The target is a four helix bundle protein from Candidatus Firestonebacteria bacterium RIFOXYC2_FULL_39_67, or possibly one domain of it. The site runs along its last helix and takes in neighbouring helices and loops.

Target sequence: MKKKSNEVNEEPAKYFDLEDRTLKYAKDTLGFLKKVNRGIENQEFIKQLARSSSSVGANYIEANNYLSKKDFALRIGICKKEAKESGYWLKLIDIDNKNEVVVKMHQSLLKETNELVLIFAAILRKVKQ

The starting design, a 72-residue minibinder, meets the site with its first and third helices: MPLDPERYRGSPDGNLEFIAPAAALIVTAYLDSRSPEELARRIDEGRRGFGDDRALQEAFLEMAEEVLAELQ

A model of the two together, with the target as the first chain:
């Protein structure tokens, strides 16, 4: 009752439109990447994460242009792989643990990445039935 | 954007335009819920997102049962 999160439901748009959700994920990742340090090793992780995180939504858009159930499943499999790869780069990126904004962005992206992986896994399981 | 029941018309079994948003709703509800009561409430809210279409609502609940069993 005291928590502002008593209205804990996400906006309906989030769960209705994976195209919008994956686009937001890519945009949020880009915003995070603008705030991480640009040391030599981070530069490579930044490039890899930018590619993989944007590829999730790009491949989901292609999945919605499917020619067959098999084609759709193939594209969703790629979405899942790109999301898992994004999680890997997020874990490798060095962040300033004293910057609360960056830490919260990183934690939020890790959470969303895990959710997307599980969502794509659920889609794949249902499609293969 | 709210669900458009006409997009799911026809066989709900194998309907890809139904499966994706249903999976998103169910997985998110599971991961965001702190109690069985909250999970049940979130699943019920997702069910109602399919409007008056009883076949779609029942397909959603069946999928929720399957997905939640896998996650638990």
């Amino acid at each position: 009752m005291k928590k502002k999160s008593n209205e804990v439901n996400e906006e309906p748009a989030k769960y209705f439109d994976l195209e919008d959700r994956t686009l937001k994920y890519a945009k949020d990742t880009l915003g995070f990447l603008k705030k991480v340090n640009r040391g030599i090793e981070n530069q490579e992780f930044i490039k890899q994460l930018a590619r993989s995180s944007s590829s999730v939504g790009a491949n989901y858009i292609e999945a919605n242009n499917y020619l067959s159930k098999k084609d759709f499943a193939l594209r969703i499999g790629i979405c899942k792989k790109e999301a898992k790869e994004s999680g890997y780069w997020l874990k490798l990126i060095d962040i300033d643990n004293k910057n609360e904004v960056v830490v919260k962005m990183h934690q939020s992206l890790l959470k969303e990445t895990n959710e997307l992986v599980l969502i794509f896994a659920a889609i794949l399981r249902k499609v293969k039935q | 954007m709210p669900l458009d029941p006409e997009r799911y018309r026809g066989s709900p079994d194998g309907n890809l335009e139904f499966i994706a948003p249903a999976a998103a709703l169910i997985v998110t509800a599971y991961l965001d819920s702190r109690s069985p009561e909250e999970l049940a409430r979130r699943i019920d809210e997702g069910r109602r997102g399919f409007g008056d279409d009883r076949a779609l609502q029942e397909a959603f609940l069946e999928m929720a049962e399957e997905v939640l069993a896998e996650l638990q």

All structures and binding changes here are computed, and none is confirmed by measurement. Each design edits the parent sequence, the best binder so far. Edited residues are always the binder's.

A24 rests on target L18 and I119, and L25 on target Y15. Does A24E/L25V bring about stronger binding than the parent sequence? No, predicted binding weakens. E24 gains a salt bridge to target R21 and a hydrogen bond to the target D17 backbone, while V25 only grazes the target. Burying a charge among hydrophobic side chains may cost more than these bonds repay.

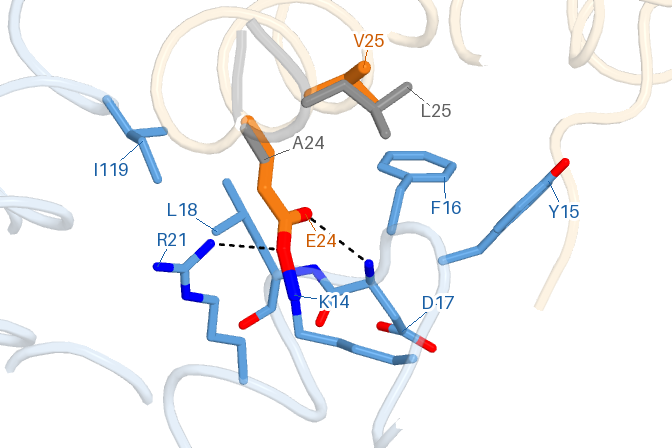
A24E/L25V near target Y15, L18, R21 and I119, with old side chains gray, new ones orange and target residues blue. Each close-up shows one of several predicted models, with close polar atoms joined by dashes; the text counts only contacts that most of the models share.

E45 has no lasting target contact, E66 bonds to target K126 and Q129, and L71 lies against target L118. Is E45Q/E66W/L71M a stronger binder? No, it is predicted to be weaker. Q45 stays free, W66 leans on target R125 and K126, and M71 hardly reaches L118. Both E66 and E70 lose their salt bridges, which probably loosens helix 3.

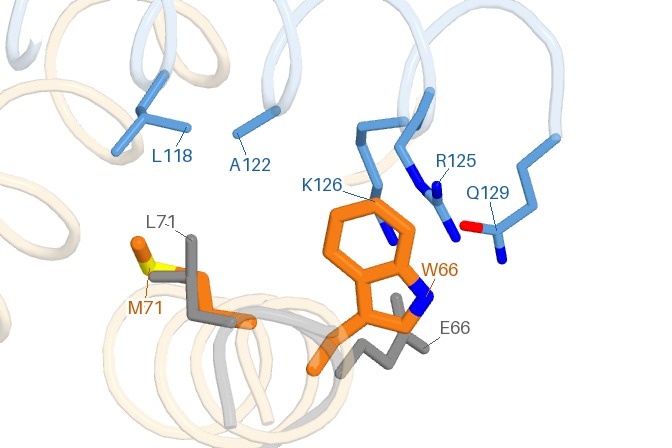
E66W/L71M with target L118, R125, K126 and Q129.

A20 sits against target Y60 and I123, E66 pairs with target K126, and L71 meets target L118. Where does A20N/E66Q/L71I belong: stronger, weaker or unchanged? Much weaker, by prediction. No reliable binding arrangement emerges. Asparagine may crowd the alanine's space, and glutamine cannot form a salt bridge.

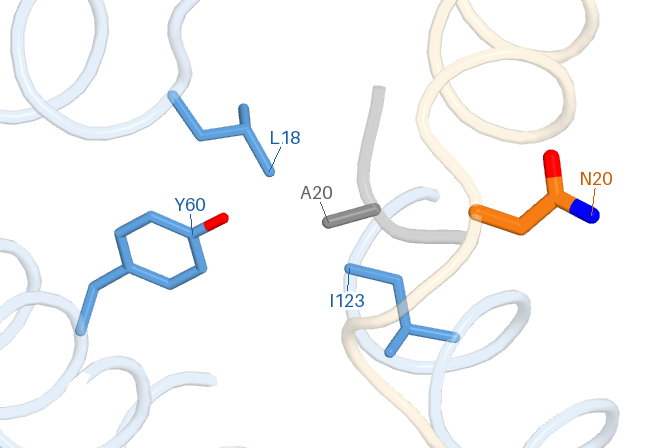
A20N overlaid on the parent's pose, with target L18, Y60 and I123.

V27 touches target L118 and I119, while E38 in helix 2 makes no regular contact. Is a colleague right that V27L/E38I binds more poorly? Yes, predicted binding falls sharply. The binder finds no convincing position, possibly because leucine is too long for the space valine fills.

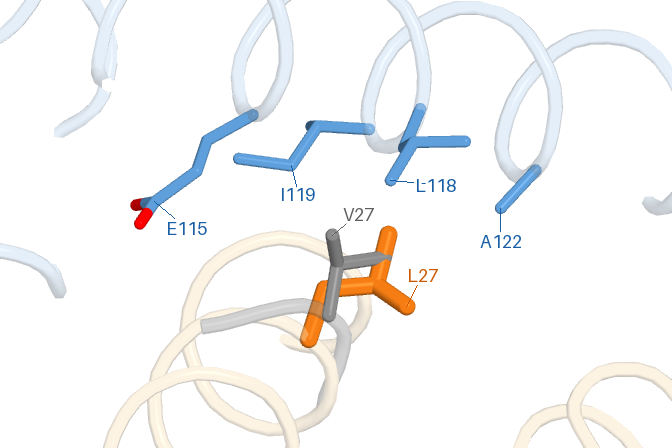
V27L with target E115, L118, I119 and A122.

L16 nestles among target Y66, K69, F72 and V127, and L31 lies on target E115 and L118. Does L16M/L31V disrupt association? Yes, modelled association weakens. M16 loses V127, the shorter V31 loses L118, and binder L25 leaves target Y15. Thinner hydrophobic packing at both ends of helix 1 is the likely cause.

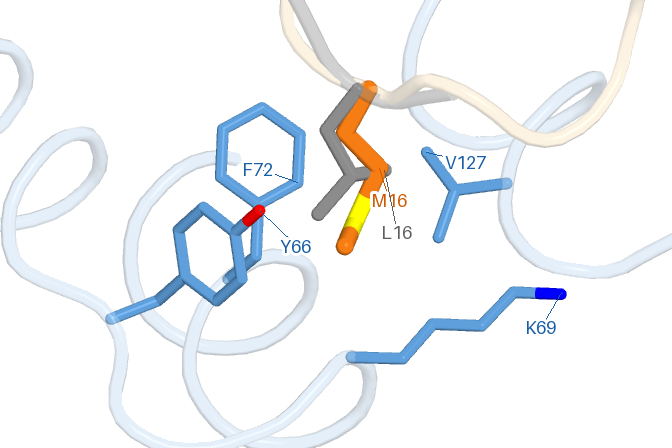
L16M with target Y66, K69, F72 and V127.

L25 contacts target Y15, V27 target L118 and I119, and E66 target K126 and Q129. Does L25F/V27I/E66R strengthen binding? No, computed binding is far weaker. No dependable complex forms. The added bulk may not fit, and arginine would face a lysine of like charge.

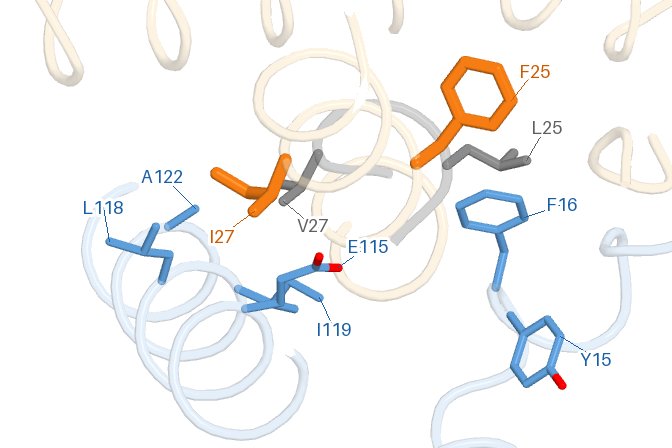
V27I and L25F with target Y15, F16, L118 and I119.

P21, in helix 1, brushes target Y15 and F16, and L31 rests on target E115 and L118. Is P21D/L31F a stronger binder? Yes, it is predicted to be stronger, and it becomes the parent sequence. The binder shifts: D21 hydrogen-bonds to the target L18 backbone, and binder R7 forms a salt bridge with target D17. F31 keeps leucine's partners. The new polar links may explain the gain, though neither edit is tested alone.

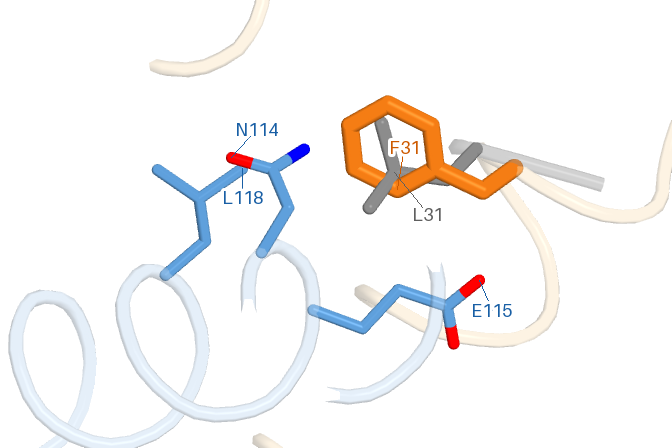
L31F with target N114, E115 and L118.

A20 faces target Y60 and I123, and E70 forms a salt bridge with target R125. Is A20L/E70I stronger, weaker or unchanged? Far weaker, in the prediction. The binder has no clear placement. Leucine probably overfills position 20, while isoleucine gives up the charge pair.

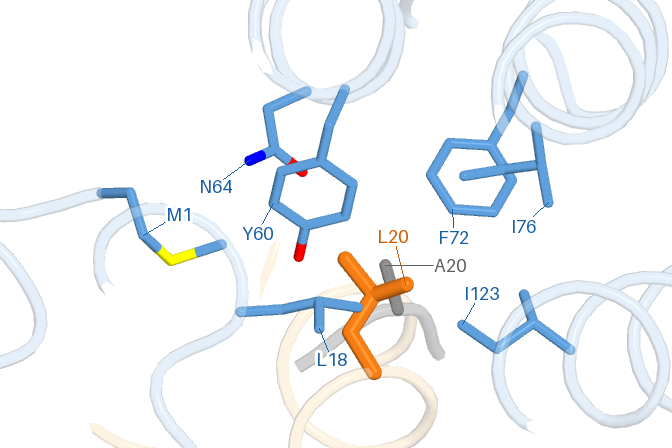
A20L with target L18, Y60, F72 and I123.

P2, in the binder's opening loop, skims target Y15, and E70 pairs with target R125. Is it true that P2I/E70Q binds more poorly? No, predicted binding is comparable, and the parent sequence stays. I2 makes no lasting contact, but Q70 hydrogen-bonds to R125 and still lies against it. A neutral polar partner appears sufficient there.

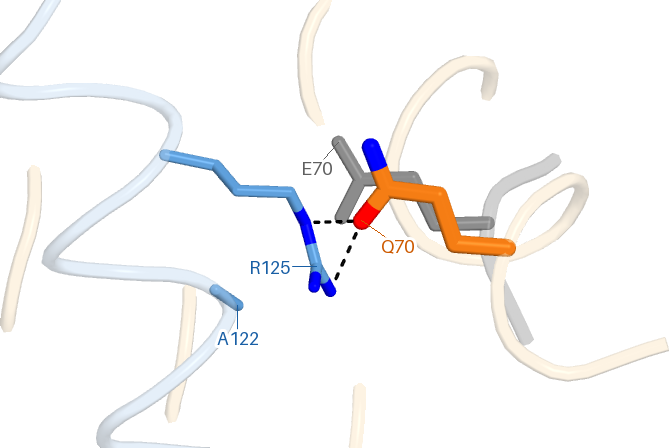
E70Q with target A122 and R125.

D21 bonds to the target L18 backbone, A23 grazes target I119, A122 and I123, and V27 meets target E115, L118 and I119. Does D21H/A23G/V27Y disrupt association? Yes, severely, according to the prediction. No trustworthy arrangement is found. Tyrosine may be too large, glycine tends to destabilize helices, and histidine may forfeit the backbone bond.

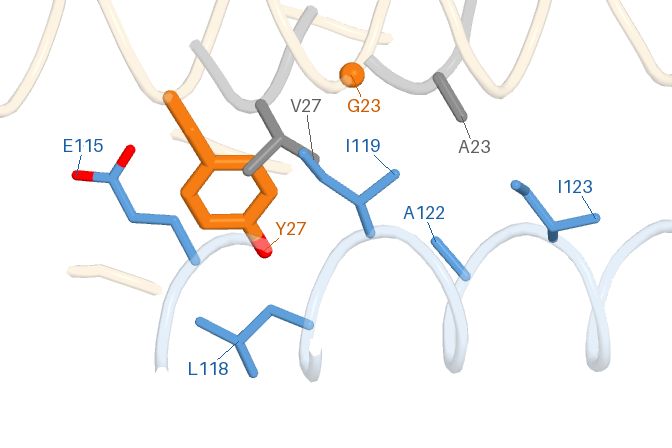
V27Y and A23G with target L118, I119, A122 and I123.

P2 lightly touches target Y15, and F31 covers target E115 and L118. D32 pairs with target K111 but sits near the like charge of E115. Does P2R/F31R/D32N bring stronger binding? Yes, predicted binding strengthens, and this becomes the parent sequence. R2 rests on Y15 and makes a backbone-to-backbone hydrogen bond with target F16. R31 keeps the ring's partners and hydrogen-bonds to target N114, while N32 bonds to both K111 and E115. Relieved repulsion and an anchored loop plausibly both contribute.

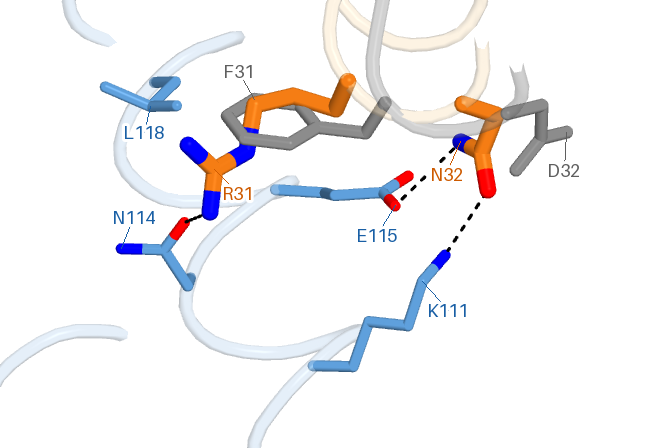
F31R/D32N with target K111, N114, E115 and L118.

A20 adjoins target Y60 and I123, while E66 and E70 pair with target K126 and R125. Is A20Y/E66L/E70A a stronger binder? No, it is expected to be far weaker. The complex has no well-defined form. A large ring at 20 and the removal of the helix 3 charges could each be responsible.

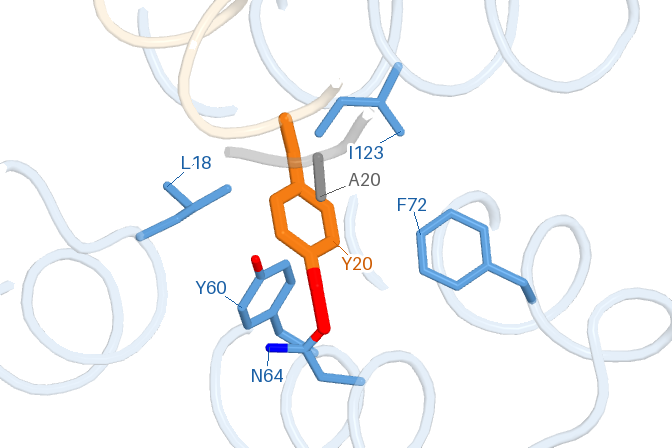
A20Y with target Y60, N64, F72 and I123.

M1 lies on target F16, and N32 hydrogen-bonds to target K111 and E115. Does M1Y/N32F count as stronger, weaker or unchanged? Weaker, as modelled. Y1 touches target F16 and R21, but F32 scarcely meets E115. Phenylalanine cannot replace asparagine's hydrogen bonds, which probably outweighs any gain in the loop.

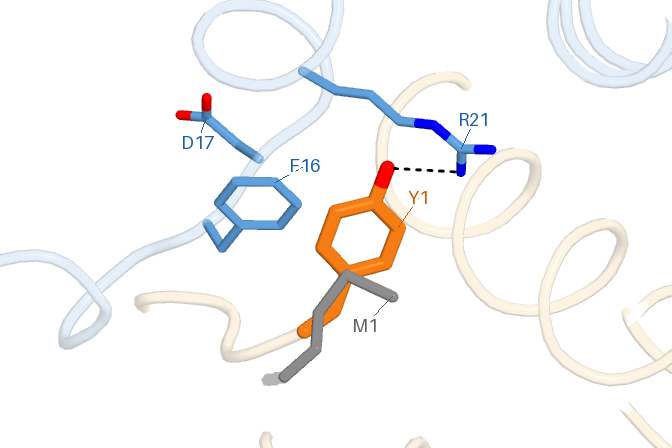
M1Y with target F16, D17 and R21.

E17, in helix 1, just reaches target N64, and T28 hydrogen-bonds to target R21. Is a colleague right to expect poorer binding from E17Q/T28Y? Yes, predicted binding is much poorer. Q17 gains a hydrogen bond to target Y60, but Y28 only brushes R21, and binder N32 loses its bond to target E115. Tyrosine seems to upset the polar network that the compact threonine fits.

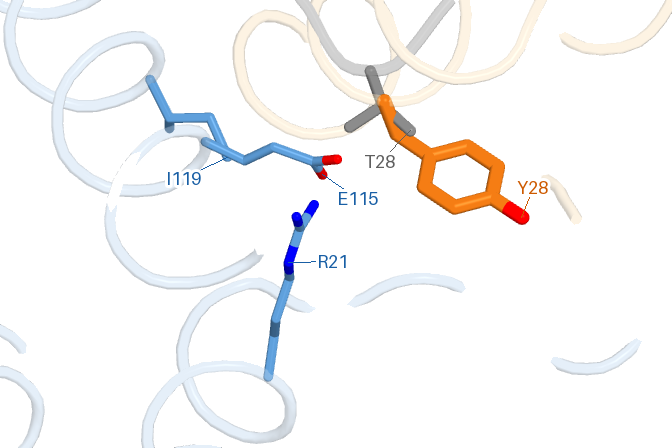
T28Y with target R21, E115 and I119.

R2 and D4 both touch target Y15, and R2 also pairs with the target F16 backbone. Does R2M/D4S disrupt association? No, computed association is about the same, and the parent sequence is kept. S4 has little contact, but M2 stays on Y15 and bonds through its backbone to target K14 and F16. Arginine's charge therefore looks dispensable.

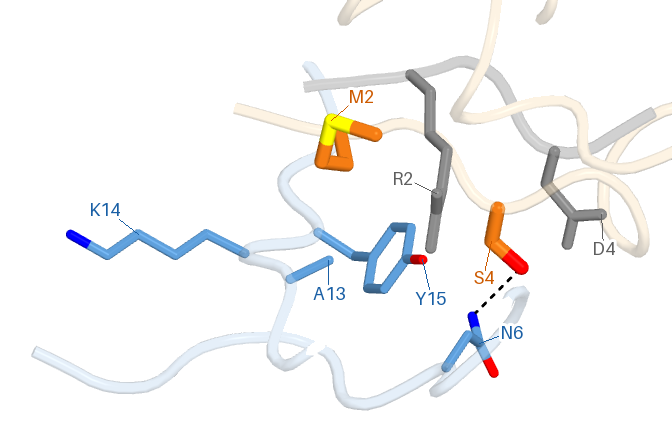
R2M/D4S with target A13, K14 and Y15.

R2 holds target Y15 and F16, and A24 sits against target F16, L18 and I119. Does R2E/A24K strengthen binding? No, predicted binding weakens greatly. K24 keeps those neighbours and bonds to the F16 backbone, but the binder shifts, E2 detaches, and binder R7 loses target D17. Lysine may displace the opening loop, or the acidic D17 may repel glutamate.

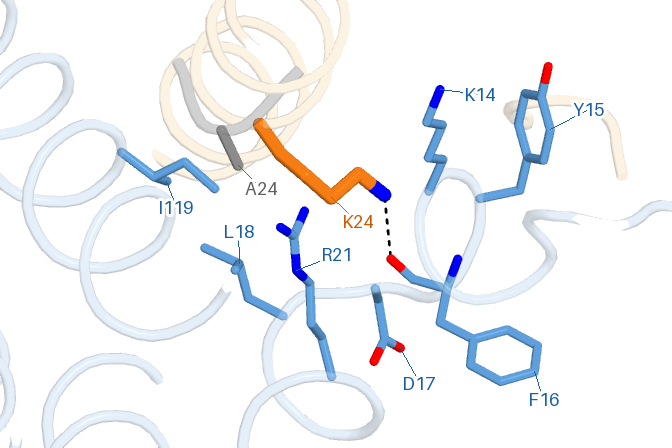
A24K with target F16, D17, L18 and I119.

A20 contacts target Y60 and I123, while G49 in helix 2 has no regular partner. Is A20S/G49L a stronger binder? Yes, it is predicted to be stronger, and it becomes the parent sequence. S20 keeps alanine's packing and adds a hydrogen bond to Y60, probably because its hydroxyl needs little room. L49 gains no steady target contact but might stabilize its helix, so the credit cannot be divided.

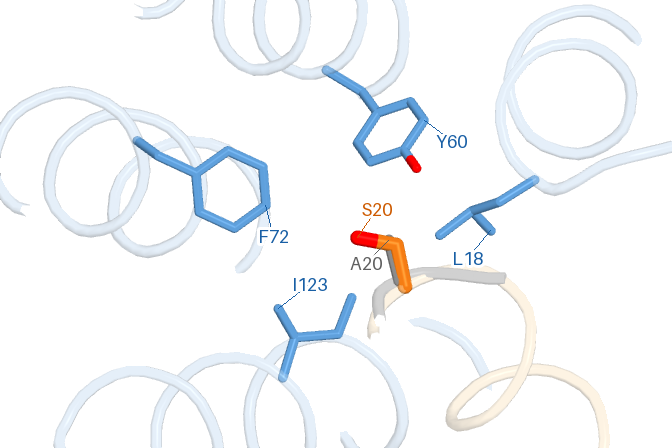
A20S with target L18, Y60, F72 and I123.

A23 lies just within reach of target I119, A122 and I123, and N32 bonds to target K111 and E115. Is A23E/N32T stronger, weaker or unchanged? Much weaker, as computed. No credible complex appears. Glutamate would press a charge against a hydrophobic surface, and threonine may be too short for asparagine's bonds.

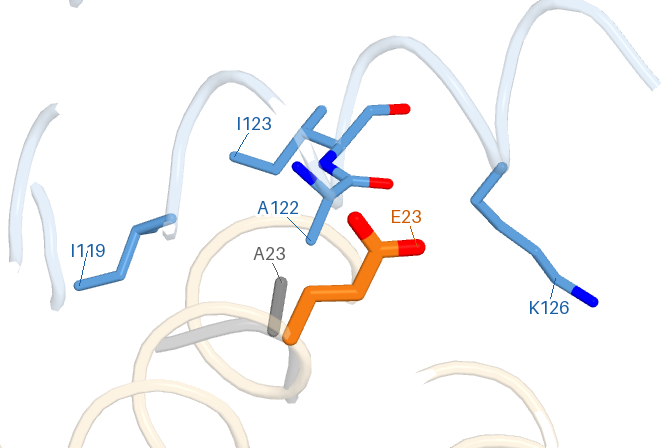
A23E overlaid on the parent's pose, with target I119, A122, I123 and K126.

L16 rests on target Y66 and F72, and M63 in helix 3 on target K126. Is it true that L16F/M63R binds more poorly? Yes, predicted binding drops steeply. The binder's position becomes uncertain. Phenylalanine may crowd the target's rings, and arginine may repel K126.

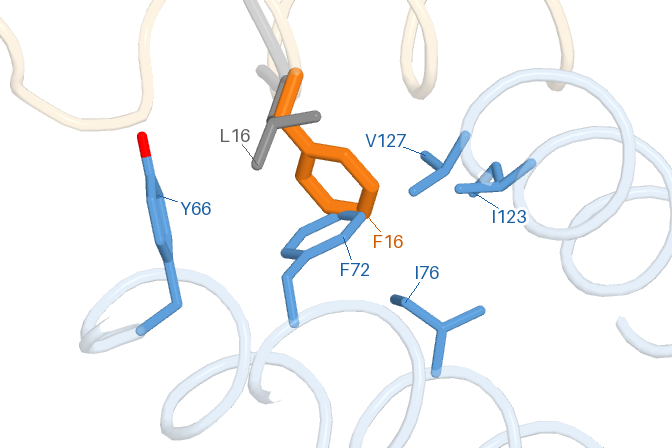
L16F overlaid on the parent's pose, with target Y66, F72, I123 and V127.

The best design carries P2R/A20S/P21D/L31R/D32N/G49L and is predicted to bind far better than the start, with a well-defined modelled interface: MRLDPERYRGSPDGNLEFISDAAALIVTAYRNSRSPEELARRIDEGRRLFGDDRALQEAFLEMAEEVLAELQ

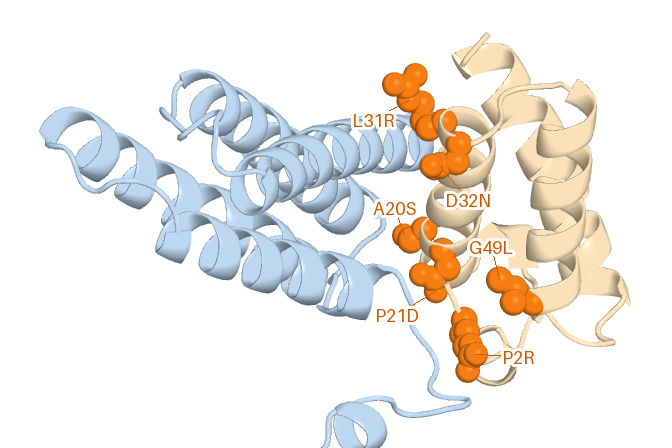
The final complex, with the target pale blue, the binder pale orange and side chains that differ from the start as orange spheres.

Because edits came in groups, the preferences at single positions are inferences. The predictions favor a close-fitting helix 1, with leucine at 16 against target Y66 and F72, a small hydroxyl at 20 beside target Y60, alanines at 23 and 24, and valine at 27 on target L118 and I119. Every design with something larger than serine at 20, anything but alanine at 23 or 24, or more bulk at 27 fares worse.

Around that core, they favor matched polar groups: aspartate at 21 for the target L18 backbone, threonine at 28 for target R21, and neutral asparagine at 32 between target K111 and E115. Position 31 suits a side chain long enough to reach target L118, with arginine also bonding to N114. The opening loop does well with arginine or methionine at 2, pairing its backbone with target F16, and R7 facing target D17.

On helix 3, the predictions favor methionine at 63 and glutamate at 66 for target K126, and glutamate or glutamine at 70 for target R125. They disfavor crowding the core, burying charges in it, placing positive charge near K126, and trading established hydrogen bonds or salt bridges for hydrophobic bulk.